Substitutions in a nanobody against ATP synthase epsilon chain

The target was the ATP synthase epsilon chain from Verrucomicrobiota.

Target sequence: MPLSLEIITPEGVAWSGKDIDSVVMPARDGEIEILPGHIPLITMLNAGRIGIKKGADEEDLAIDKGYARCMGDVVSVLTEAAIEVENIDYAAAEDAKNEALKAIEQAKLNRNLDEIEIERLEAIARFSIAQLLAKGKK

Starting nanobody sequence, numbered sequentially along the chain: QVQLQESGGGLVQAGGSLRLSCAASGSISDGDAMTWYRQAPGKQREWVATMIGWRIASYASSVEGRFTLSRDNAKNTVYLQMNSLKPEDTAVYYCNLQTRIRQYWGQGTQVTVSS

All structures and effects on binding described here came from computation, with none measured experimentally.

The first variant, D30W/R55Q, was expected to be a much weaker binder than the starting design, which remained the parent. Asp30 in CDR1 had formed a salt bridge with target Arg120, and Arg55 in CDR2 another with target Glu117. The variant could not be placed reliably on the target. Removing both charge pairs was a plausible cause, although the bulk of tryptophan may also have mattered.

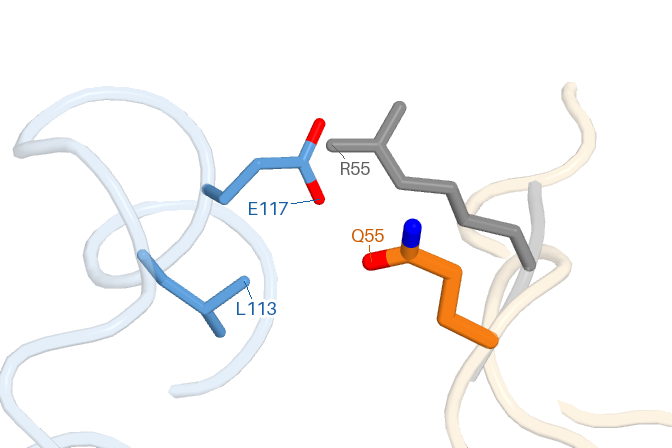
R55Q beside target Leu113 and Glu117, with the old side chain in gray, the new one in orange and target residues in blue. Throughout, dashed lines are the polar contacts of just the one model drawn; the text goes by what most predictions agree on, which may be fewer bonds.

T99V in CDR3 was also expected to give a much weaker binder. Thr99 had only grazed target Phe127, yet exchanging its hydroxyl for a methyl group left no dependable model of the complex. The contacts did not explain so large an effect.

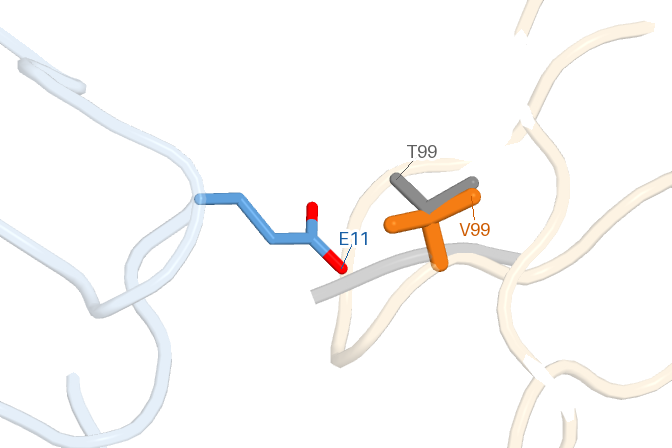
T99V overlaid on the parent's pose, with target Glu11.

With I101T/Q103Y, the nanobody was expected to be a stronger binder, and this variant became the parent. In CDR3, Ile101 had rested against target Ala14, whereas threonine lay against target Thr9 and hydrogen-bonded to Glu11. Tyr103 kept the glutamine's packing against target Ile88 and Asp89 and its hydrogen bond to Gln131, lost the bond to the Asp89 backbone, and added contacts with Ile83 and Ala92. A ring with a polar tip seemed well suited to this largely nonpolar patch, though the gain could not be assigned to either substitution. Elsewhere, the backbone of binder Arg100 gained a hydrogen bond to target Glu11, while binder Ile52 and Trp105 lost their packing against target Glu99 and Asp89, respectively.

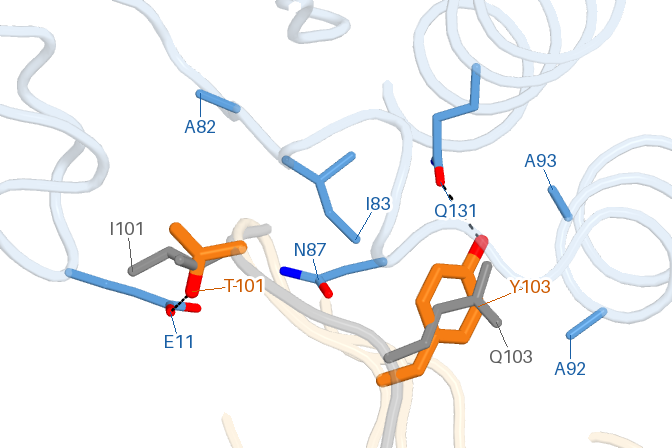
I101T/Q103Y with target Glu11, Ala82, Ile83, Asn87, Ala92, Ala93 and Gln131.

Changing the same positions again, T101Y/Y103L, produced what was expected to be a far weaker binder, with no reliable placement. Leucine could not supply the hydrogen bond from Tyr103 to target Gln131, and tyrosine may have been too large for the space Thr101 occupied beside target Thr9 and Glu11.

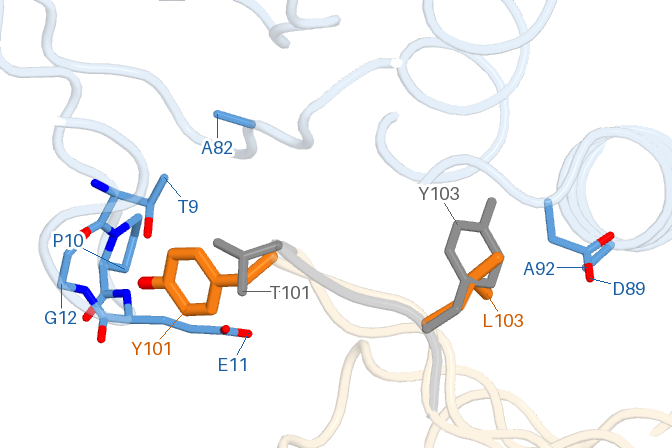
T101Y/Y103L overlaid on the parent's pose, with target Thr9 through Gly12, Ala82, Asp89 and Ala92.

The D30K/Q98A variant was expected to bind about as well as the parent and was not kept. Lys30 still lay against target Arg120, but like charges now stood where the salt bridge had been. In CDR3, Gln98 had made only glancing contacts, including with target Ala92 and Gln131, and alanine made none that persisted. Binder Tyr103 picked up target Ala93. The result suggested that the salt bridge from position 30 was dispensable.

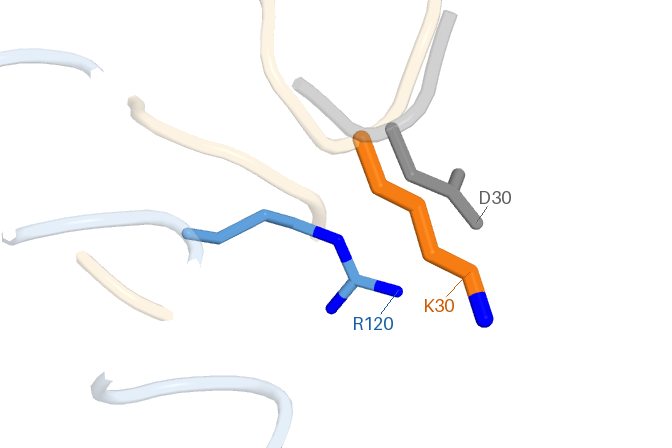
D30K beside target Arg120.

A single substitution in CDR2, I52L, was expected to make a stronger binder and was carried forward. Isoleucine had packed against Ala100, Leu121 and Ile124 on the target's helices, and leucine retained these while also reaching Glu99. Moving the branch one carbon farther from the backbone probably let an equally hydrophobic side chain fit this surface more closely.

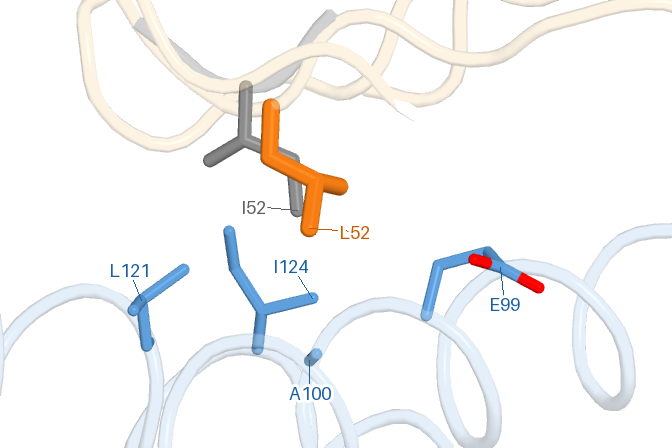
I52L with target Glu99, Ala100, Leu121 and Ile124.

For Y103G, the expectation was a much weaker binder, and the modelled complex was unreliable. Glycine removed the side chain that had covered target Ile83, Ile88, Asp89 and Ala92 and hydrogen-bonded to Gln131. This pointed to Tyr103 as an anchor, although added flexibility in CDR3 could have contributed.

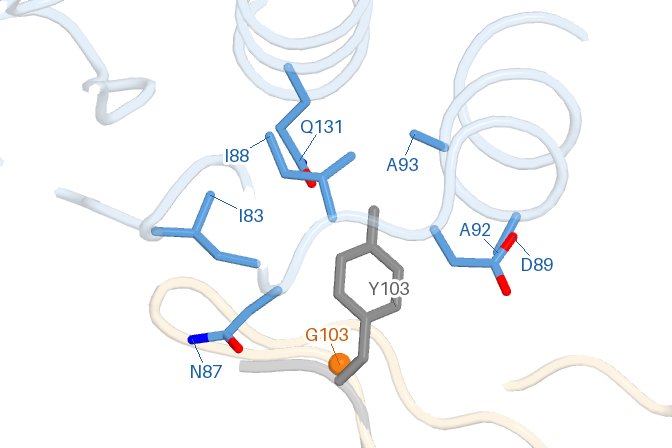
Y103G with target Ile83, Asn87, Ile88, Asp89, Ala92, Ala93 and Gln131.

The CDR2 variant T50E/I56S was likewise expected to be a far weaker binder. Thr50 had just brushed target Glu99, and glutamate made only faint contact with target Asp95, Ala96 and Glu99, bringing a negative charge toward an acidic surface. Ser56 hydrogen-bonded to target Glu117 but gave up the isoleucine's packing against Leu113 and Leu121. Binder Arg55 also lost its salt bridge to target Glu117, and binder Asp30 its packing against target Arg120. Charge repulsion, lost hydrophobic contact or both could have been responsible.

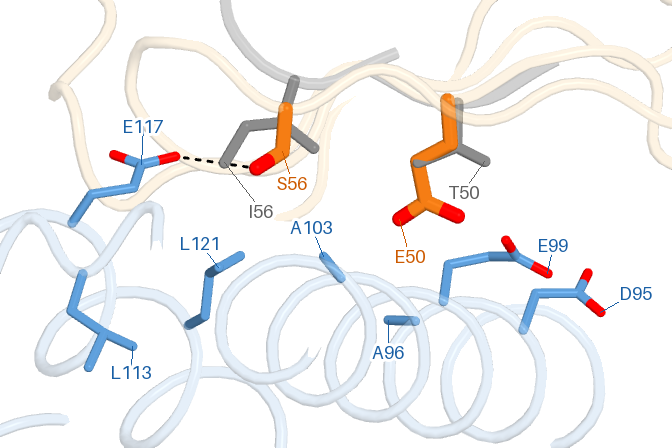
T50E/I56S with target Asp95, Ala96, Glu99, Ala103, Leu113, Glu117 and Leu121.

Next came D30S/S58R, which was expected to be a stronger binder and replaced the parent. In CDR2, Ser58 had hydrogen-bonded to target Glu99. The longer arginine packed against that glutamate, formed a salt bridge with it and hydrogen-bonded to target Gln106, despite approaching the like charge of Lys102. Ser30 exchanged the aspartate's salt bridge with target Arg120 for a hydrogen bond to Glu11.

Neighboring contacts shifted too. The backbone of binder Gly31 bonded to target Arg120, binder Asp32 met target Ile124 and no longer sat close to Glu11, and binder Arg55 packed against target Glu117. Binder Arg100 lost its packing against target Glu11 and a hydrogen bond to the Glu80 backbone. Better charge matching was a reasonable explanation, but neither substitution was tested alone.

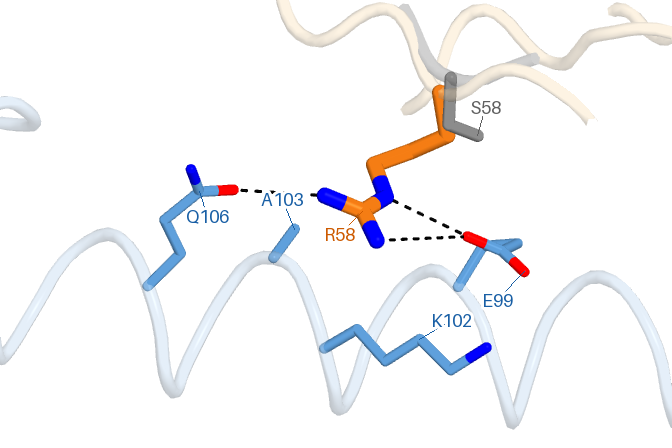
S58R with target Glu99, Lys102, Ala103 and Gln106.

Introducing I56M/T99R gave a variant expected to be a much weaker binder than this new parent, and its position on the target was uncertain. Ile56 had rested on target Leu113, while Thr99 had lightly touched target Glu11. The earlier valine result cast suspicion on position 99, but the more flexible methionine could not be ruled out.

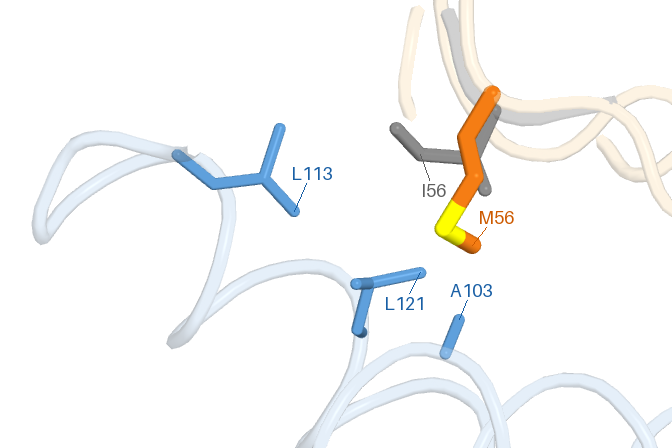
I56M overlaid on the parent's pose, with target Ala103, Leu113 and Leu121.

A much weaker binder was also expected from R100M/T101V, for which no trustworthy complex emerged. Arg100 had formed a salt bridge with target Asp64, packed against Ala81 and shared a backbone hydrogen bond with Ala82. Thr101 had lain against target Thr9 and Glu11, hydrogen-bonding to the latter. Both new side chains were nonpolar and presumably made poor partners for these acidic loop residues.

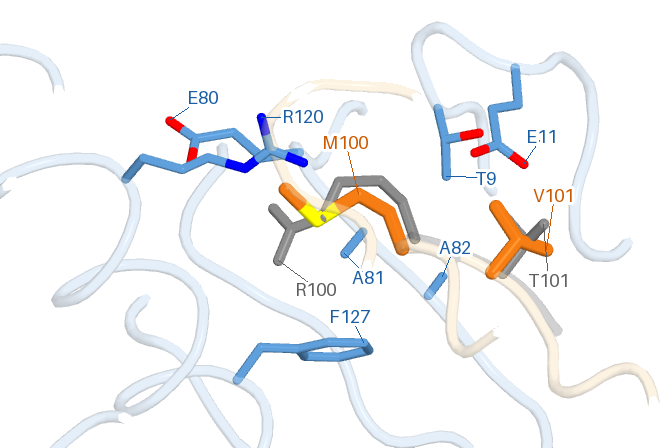
R100M/T101V overlaid on the parent's pose, with target residues including Thr9, Glu11, Glu80, Ala81 and Ala82.

T101S/R102Y left the expected binding essentially unchanged, so the parent stayed. Ser101 kept the hydrogen bond to target Glu11 without the threonine's packing. Tyr102 settled against target Asn87, where arginine had only skimmed Ile83. Binder Leu52 and Tyr103 gained packing against target Ile124 and Gln131, respectively. The hydroxyl at position 101 appeared more important than the methyl group, unless the new contacts masked a loss.

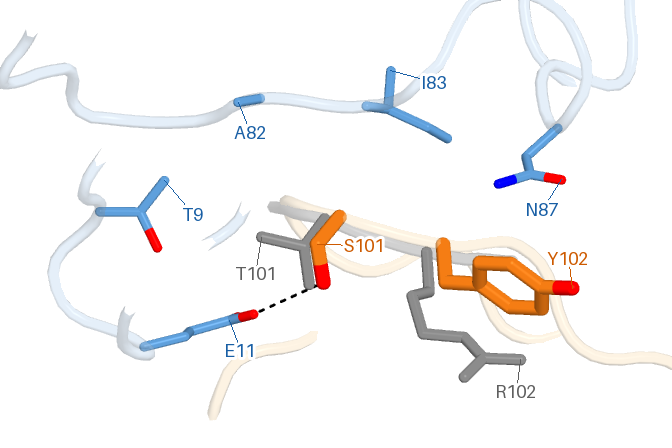
T101S/R102Y with target Thr9, Glu11, Ala82, Ile83 and Asn87.

The T99P variant was expected to be a weaker binder. A marginal contact with target Glu11 gave way to an equally marginal one with Phe127. Binder Leu52, Gln98 and Arg100 gained contacts, but Gly31 lost its hydrogen bond to target Arg120, and binder Asp32 and Arg55 lost packing. Together with the valine and arginine variants, this suggested that Thr99 acted indirectly, perhaps by supporting the shape of CDR3.

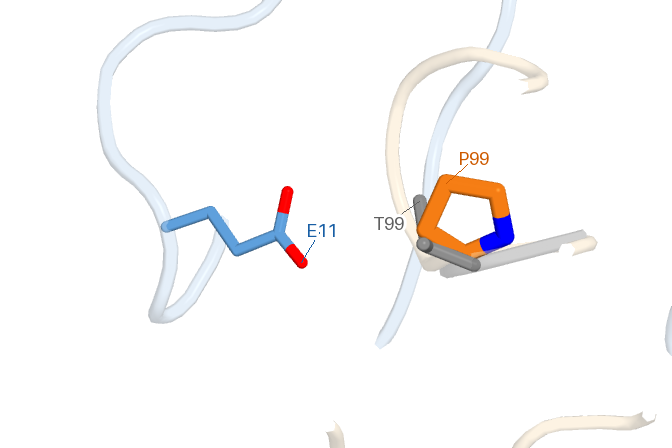
T99P beside target Glu11.

In CDR1, G31P/D32Q was expected to yield a binder comparable to the parent and was not adopted. Proline, lacking an amide hydrogen, did not retain the glycine's backbone bond to target Arg120. Asp32 had formed a salt bridge with target Arg120 and packed against Ile124, whereas glutamine only grazed Ala81, Ile124 and Phe127. Binder Arg100 also lost its salt bridge to target Asp64. New contacts from binder Leu52, Thr99 and Arg100 to target Ile124, Glu11 and Pro10, respectively, may have compensated.

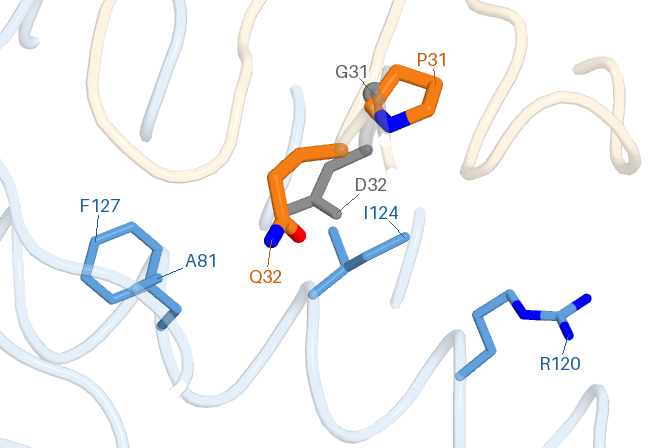
G31P/D32Q with target Ala81, Arg120, Ile124 and Phe127.

At the same positions, G31S/D32K was again expected to bind much as the parent did, and it was set aside. Ser31 made no lasting contact, and Lys32 merely brushed target Ala81 and Ile124. The bonds from these positions to target Arg120 disappeared, as did the bridge from binder Arg100 to target Asp64. Meanwhile, binder Trp54 packed against target Arg120, binder Leu52 reached target Ile124, and binder Thr99 hydrogen-bonded to target Glu11. Tolerance of even a charge reversal implied an adaptable part of the interface.

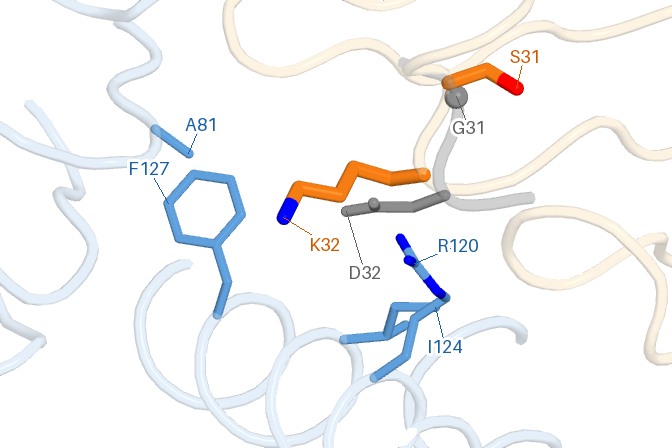
G31S/D32K with target Ala81, Arg120, Ile124 and Phe127.

The best design overall carried D30S/I52L/S58R/I101T/Q103Y. It was expected to be a much stronger binder than the starting nanobody, and its interface was predicted with confidence.

Final sequence: QVQLQESGGGLVQAGGSLRLSCAASGSISSGDAMTWYRQAPGKQREWVATMLGWRIARYASSVEGRFTLSRDNAKNTVYLQMNSLKPEDTAVYYCNLQTRTRYYWGQGTQVTVSS

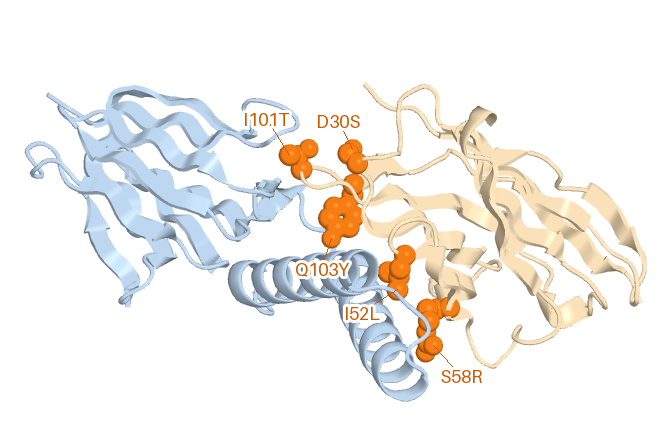
The whole final complex, with the target in pale blue, the binder in pale orange and side chains that differ from the start as orange spheres.

Against this target, the predictions favored a CDR3 with tyrosine at 103, spanning target Ile83, Ile88 and Ala92 and bonding to Gln131, and a small hydroxyl-bearing residue at 101 for target Glu11. They also favored retaining binder Thr99 and, less certainly, Arg100. In CDR2, they favored leucine at 52 against the target's helices and, on evidence from paired substitutions, isoleucine at 56 beside target Leu113 and arginines at 55 and 58 facing target Glu117 and Glu99. Framework Tyr37 and Trp47 contacted target Asp95 but were never varied. Binder positions 30 to 32, 98 and 102 accepted several changes. The predictions disfavored replacing Thr99 or removing the ring at 103, along with variants that made positions 100 and 101 nonpolar, combined bulk at 30 with a neutral residue at 55, or paired an acid at 50 with a small polar residue at 56.